# Tuning a nanobody against an ABM domain-containing protein

Our target is an ABM domain-containing protein from an Actinomycetes bacterium.

Target sequence: MTTLQASADGIDRLAEEAEAAIPVRLPGEKGILVIGDRQSGKGIAITFWEDEQAMRESEEAANKLRSEIAEGSGSEIVGVERFEVLVDQRG

Starting nanobody, numbered sequentially along its chain: QVQLVESGGGLVQAGGSLRLSCAASGSESFLNVFGWYRQAPGKERELVAAINNFGYSNYADSVKGRFTISRDNAKNTVYLQMNSLKPEDTAVYYCNFDEAVRSSKRIKNEDYWGKGTPVTVSS

Structure prediction before any mutation:
């Protein structure tokens, strides 16, 4: 999970940059969810991975992607955290 | 524009080995993934193996332990070493190169496919 801080107008740019990059499918990647609050400018990008090894071994690729998206959207990366999915019920 | 040149397919007996190569030219991406996909007649195309430009790779369960994907970043070339081949591995193998590029102020995603390389494994 990546937390970003953008300007009020920066959420649209964040979404644009993320959408352009998403089709690159990293080995072991299962998906991505990008959410944001336009009022605060806070964004959250959640990437999903096949297992912990895939996630950890892809750290360099993920870091490069995060920095490119943040730079292109004028956002600052506030934090990067890792979690285990306990419940996934969407739909 | 990225161009892909595939080589290395052919006919081999079960238990044999083949090595596929795919060279990508014209790329200057910050993030890219080579993938090998295969498609047998009447079946959907499936991922065989993929490797990112930082060296991490994964494999379909059906080929783990038998196939090895590797890349030479200096030549921007991916290889698939296929050992212990089975008739079930018979398919057309496609090289895929998927990249993210910084174009001016925008990220641009581009996805390229090779023409395909037939592999036939006889029993």

Every structure and outcome here is computed, so treat the effects as likely but unverified predictions.

## F54L and R106H

Predicted binding after F54L and R106H deteriorates sharply. In our reference, the starting nanobody, F54 in CDR2 rests against the target's E60, A61 and K64, while R106 in CDR3 forms a salt bridge with target E16. Leucine offers less surface, and histidine is mostly uncharged. The variant has no reliable pose, so we cannot apportion blame.

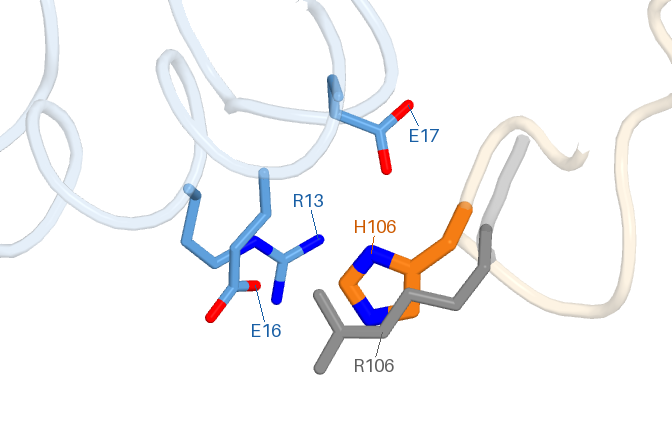
R106H near target R13, E16 and E17, with the old side chain gray, the new one orange and target residues blue. In every panel, a dashed line is a polar contact in that particular model; the text follows the consensus of the predictions, so the two can differ.

## K105Y and R106D

With K105Y and R106D in place, predicted binding is weaker than for the reference. The binder's K105 holds target R13 through a backbone hydrogen bond, which tyrosine could in principle keep. Aspartate at 106, though, puts a negative charge where arginine paired with target E16. Repulsion is plausible, but the new contacts remain uncertain.

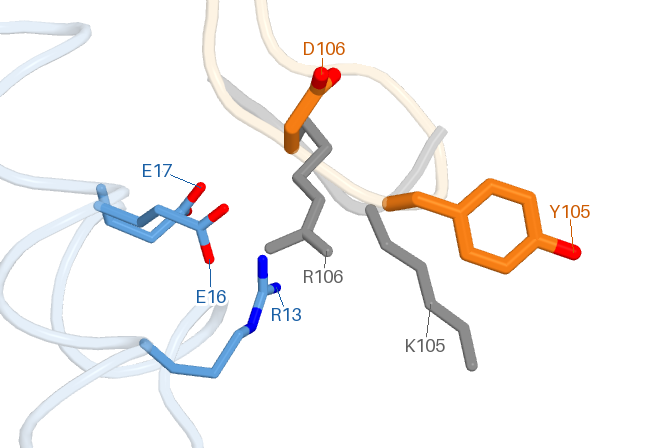
R106D and K105Y laid onto the earlier design's pose, with target R13, E16 and E17.

## Y56K and N58L

Think of Y56K with N58L as a predicted downgrade to binding. In CDR2, Y56 lies across the target's P27, A54 and E57. Lysine gains a salt bridge to E57 but leaves A54, and leucine at 58 touches P27 as asparagine did. CDR1 also loses packing, so the new charge pair apparently cannot repay the lost fit.

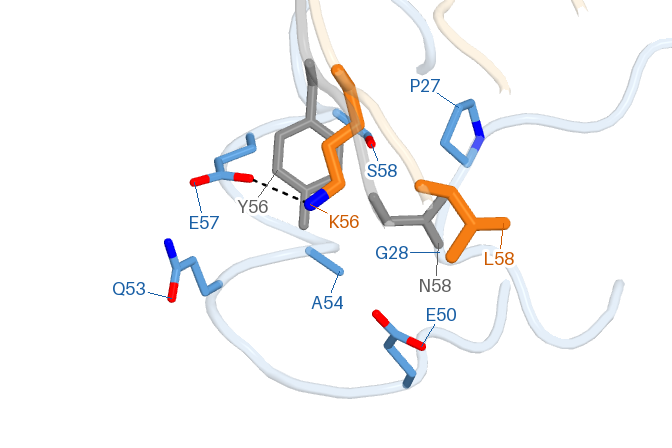
Y56K and N58L among target P27, A54, E57 and their neighbors.

## N58E and K105G

Once N58E and K105G are made, the modelled interaction is undermined. The first adds charge where the binder meets target P27; the second makes CDR3 more flexible where its backbone bonds to target R13. With no trustworthy pose, the contacts offer no explanation.

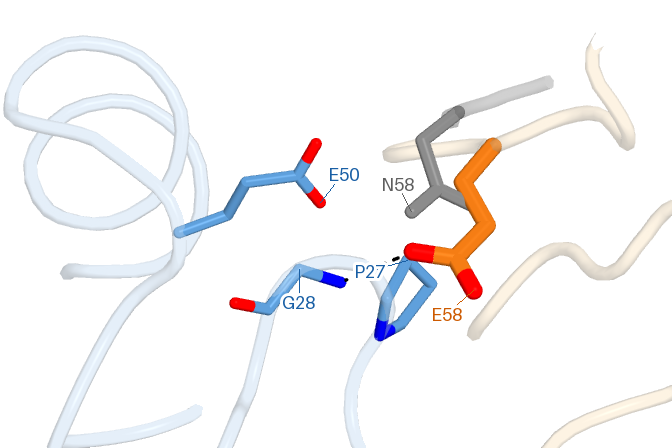
N58E beside target P27, G28 and E50.

## F30L and K105R

Predicted binding after F30L and K105R falls steeply. F30, in CDR1, leans on the target's K64 and E68, whose long side chains offer a surface for its ring. Leucine may cover them less well, while arginine at 105 keeps the charge. The pose is unresolved, so that is only a guess.

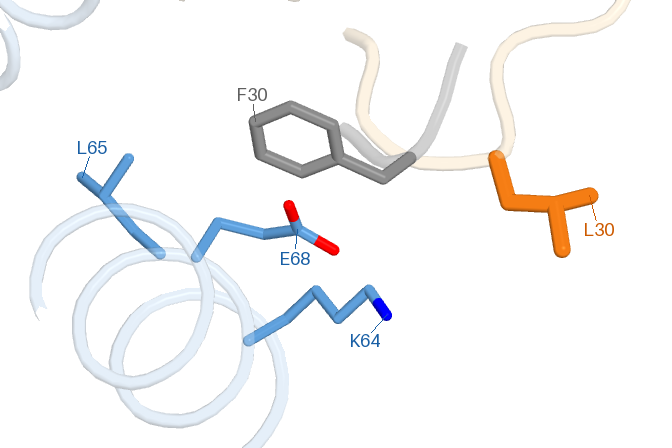
F30L laid onto the earlier design's pose, with target K64, L65 and E68.

## N53E, F54D and A100L

With N53E, F54D and A100L in place, predicted binding is stronger than for the reference. Binder position 53, previously without a steady partner, now forms a salt bridge with target K64. D54 trades phenylalanine's packing for a seat against target E57, S58 and E60, hydrogen bonding to the backbone of E59, E60 and A61. Why would an acid suit such an acidic stretch? Probably because it accepts bonds from backbone amides.

In CDR3, alanine at 100 only grazed target V24, whereas leucine packs against both A21 and V24. Some CDR1 packing goes, but the binder's N52 and Y56 gain hydrogen bonds to target S58 and E50, respectively. The mutations share the credit, and this design becomes the reference.

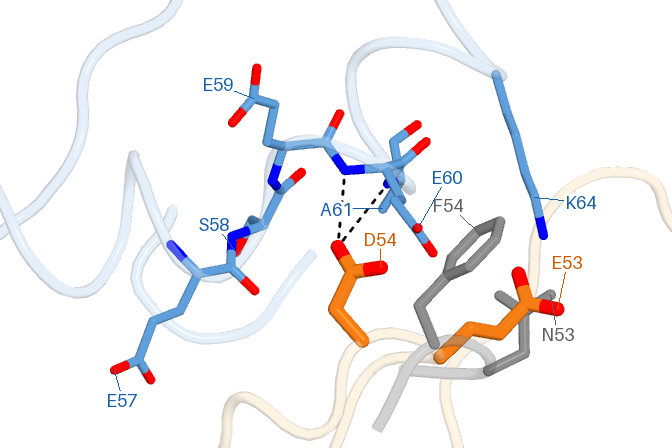
F54D and N53E with target E57 through A61 and K64.

## Y56R and N58R

Think of Y56R with N58R as a step down in predicted binding. Arginine at 56 forms salt bridges with target E50 and E57 but gives up tyrosine's contact with Q53. Arginine at 58 merely keeps touching target P27. Again, added charge pairs seem a poor exchange for the ring.

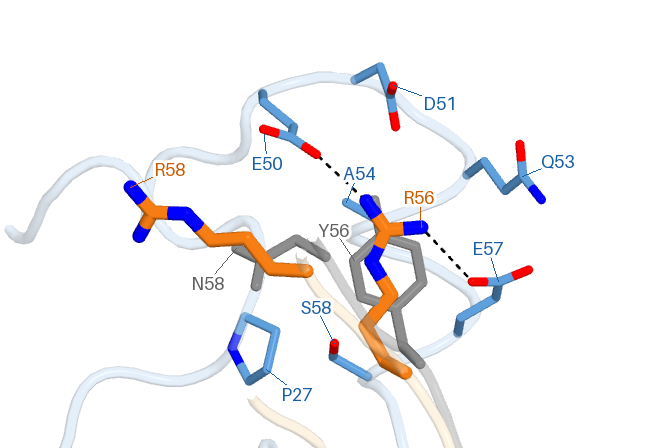
Y56R and N58R near target P27, E50, Q53 and E57.

## F30Y, D54S and D98E

Once F30Y, D54S and D98E are made, the modelled interaction is severely undermined. The binder's F30, now against target L65 and E68, gains a hydroxyl, and D98, against target V24, grows longer. Serine at 54 probably cannot reproduce aspartate's backbone bonds, though no dependable pose confirms this.

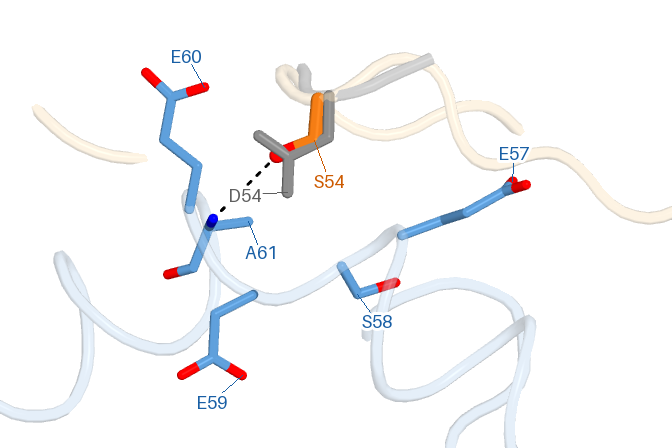
D54S beside target E57 through A61.

## L31F and Y56R

Predicted binding after L31F and Y56R deteriorates greatly. L31, in CDR1, fits against the target's L26 and A61, where phenylalanine may be too bulky. Arginine again removes the ring spanning target P27 to E57. The variant's placement is too uncertain to separate these effects.

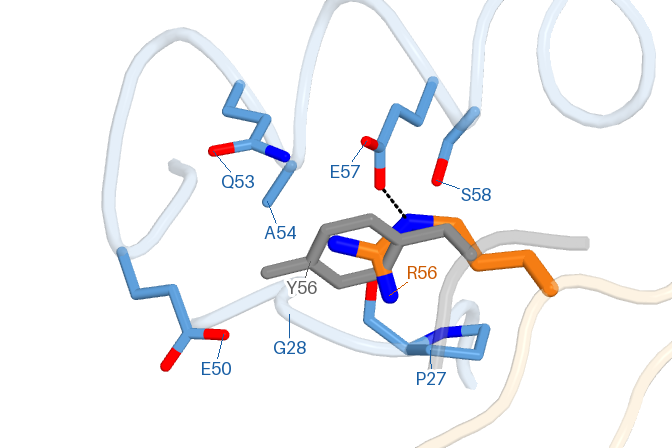
Y56R with target P27, E50, E57 and nearby residues.

## S57A and N58E

With S57A and N58E in place, binding is predicted to be stronger than for the reference. Binder position 57 only brushes target P27, before and after. E58 keeps its P27 contact and adds a hydrogen bond to the backbone of target G28. That may outweigh both its closeness to the negative target E50 and the loss of binder Y56's bond to that residue. N58E fared worse earlier, with a different partner and background, so context seems to matter. We carry both mutations forward.

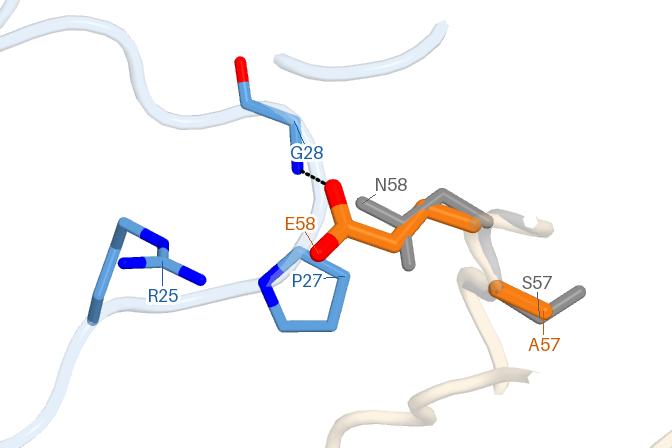
N58E and S57A beside target R25, P27 and G28.

## N52Y, E58W and R102K

Think of N52Y, E58W and R102K as a major predicted downgrade. Tyrosine at 52 reaches target L26 and A61 but loses the hydrogen bond to S58, and tryptophan at 58 drops the bond to target G28. In CDR3, R102 bridged target E17 and E68; lysine pairs with E68 and E71 instead. The binder's V33 also loses its packing, suggesting the larger rings push CDR1 away.

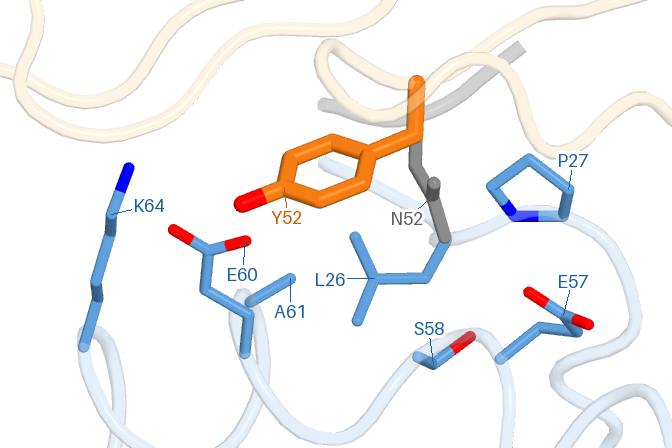
N52Y among target L26, P27, S58, A61 and their neighbors.

## R102F and I107L

Once R102F and I107L are made, the modelled interaction is badly weakened. Phenylalanine cannot supply arginine's salt bridges to target E17 and E68. Leucine changes the branching of I107, which nestles against target E17, A20 and A21. No credible pose emerges, though the lost charge is a natural suspect.

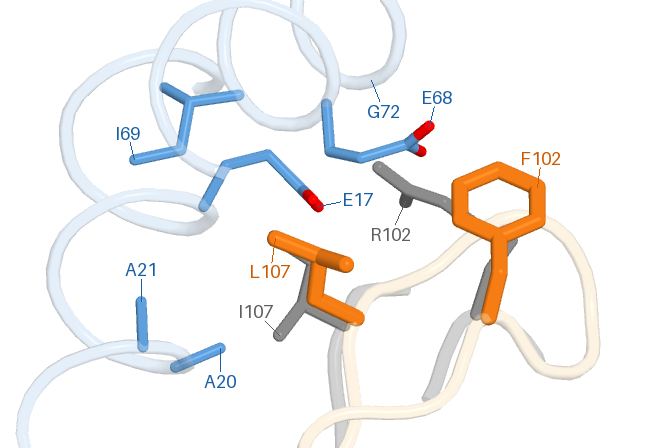
I107L and R102F near target E17, A20, A21 and E68.

## L31Y and R102Y

Predicted binding after L31Y and R102Y drops heavily. Tyrosine at 31 brings bulk and a hydroxyl to the hydrophobic patch of target L26, A61 and L65. At 102 it removes the charge facing target E17 and E68. Either could be responsible, since the pose is unsettled.

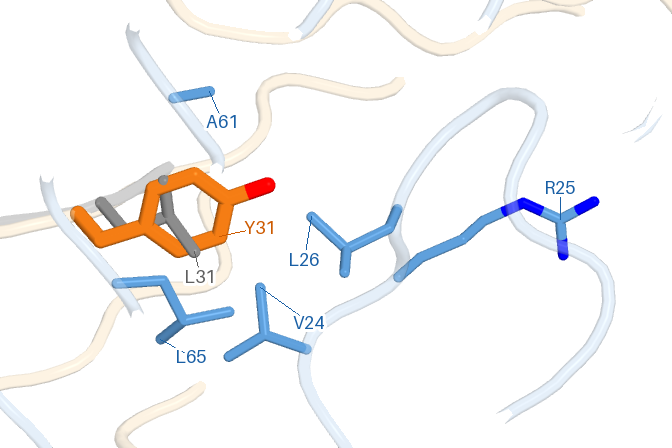
L31Y beside target V24, R25, L26, A61 and L65.

## L31P, Y56S and L100S

With L31P, Y56S and L100S in place, predicted binding is far weaker than for the reference. Proline constrains the CDR1 backbone near target L26, while the serines replace large side chains covering target P27 and V24. Lost packing seems likely, although the variant cannot be placed with confidence.

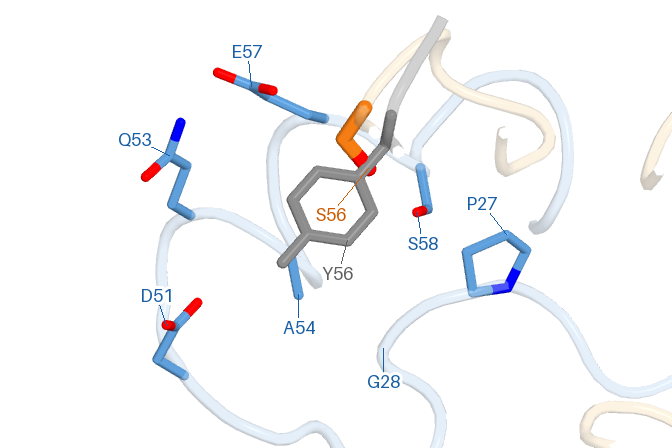
Y56S laid onto the earlier design's pose, near target P27, Q53, A54 and E57.

## F30Y and N109F

Think of F30Y with N109F as a large setback for predicted binding. Tyrosine at 30 keeps target E68 but loses L65. In CDR3, phenylalanine at 109 extends asparagine's contact from target P23 onto V24, while the binder's V33 and D98 lose V24. The ring may simply displace its neighbors.

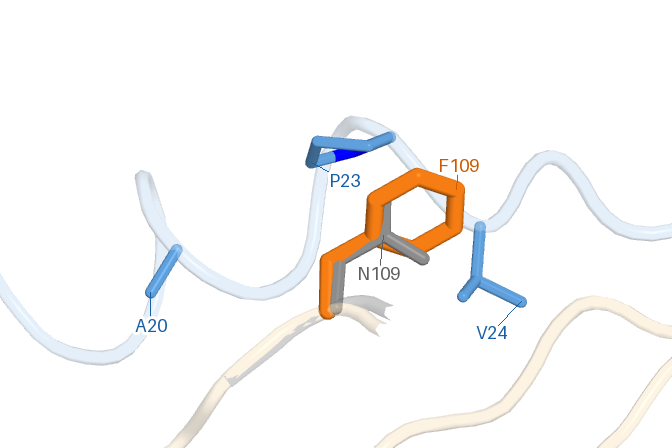
N109F beside target A20, P23 and V24.

## K105G and N109A

Once K105G and N109A are made, the modelled interaction is strengthened. Glycine at 105 gives up the backbone bond to target R13 and only skims E17, while alanine at 109 still packs against target P23. The binder's R102 no longer sits near the positive target R13, which may relieve repulsion, but the contacts do not clearly explain the gain. K105G, too, previously appeared in a weaker design. This pair joins the reference.

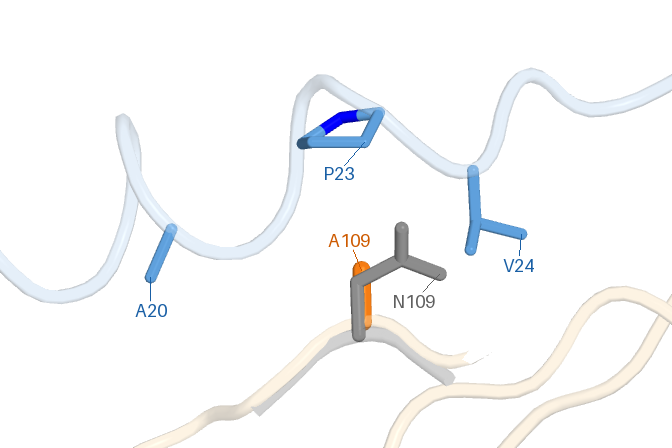
N109A beside target A20, P23 and V24.

## E53G and Y56D

Predicted binding after E53G and Y56D deteriorates. Glycine at 53 forfeits the salt bridge to target K64. Aspartate at 56 abandons target P27, Q53 and A54 and sits against the like-charged E57. The binder's N52 and D54 lose contacts too, suggesting that CDR2 loosens as a unit. We keep the reference.

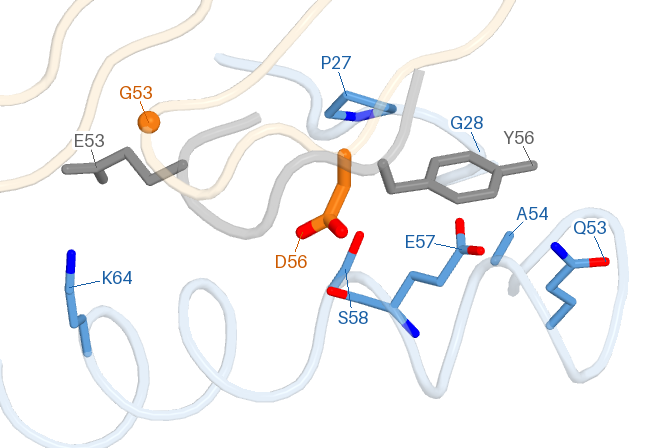
Y56D and E53G near target P27, Q53, A54, E57 and K64.

## The resulting design

The best design carries N53E, F54D, S57A, N58E, A100L, K105G and N109A. It has a confidently modelled interface and is predicted to bind far better than the start.

Final sequence: QVQLVESGGGLVQAGGSLRLSCAASGSESFLNVFGWYRQAPGKERELVAAINEDGYAEYADSVKGRFTISRDNAKNTVYLQMNSLKPEDTAVYYCNFDELVRSSGRIKAEDYWGKGTPVTVSS

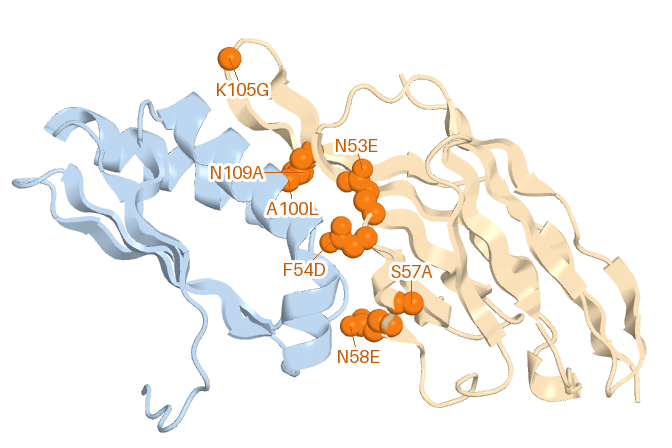
The whole final complex, with the target pale blue, the binder pale orange and side chains that differ from the start as orange spheres.

## What this target wants

The predictions favor a CDR2 with precise polar contacts: binder N52 bonding to target S58, E53 pairing with target K64, and D54 and E58 reaching the target's backbone. Beside them, they favor tyrosine at 56, spread over target P27, Q53, A54 and E57.

They also favor well-fitted hydrophobic side chains, with binder F30, L31 and V33 covering target L65, A61, L26 and P27, and binder L100 and I107 covering target A20, A21 and V24. Arginine at 102 suits the acidic target pair E17 and E68, while small residues suffice at 105 and 109.

The predictions disfavor designs that put bulky rings at binder positions 31, 52 or 109, replace F30 or R102, or trade Y56 for a charge, even one that makes salt bridges. Since these mutations all came in combinations, take each preference as an inference.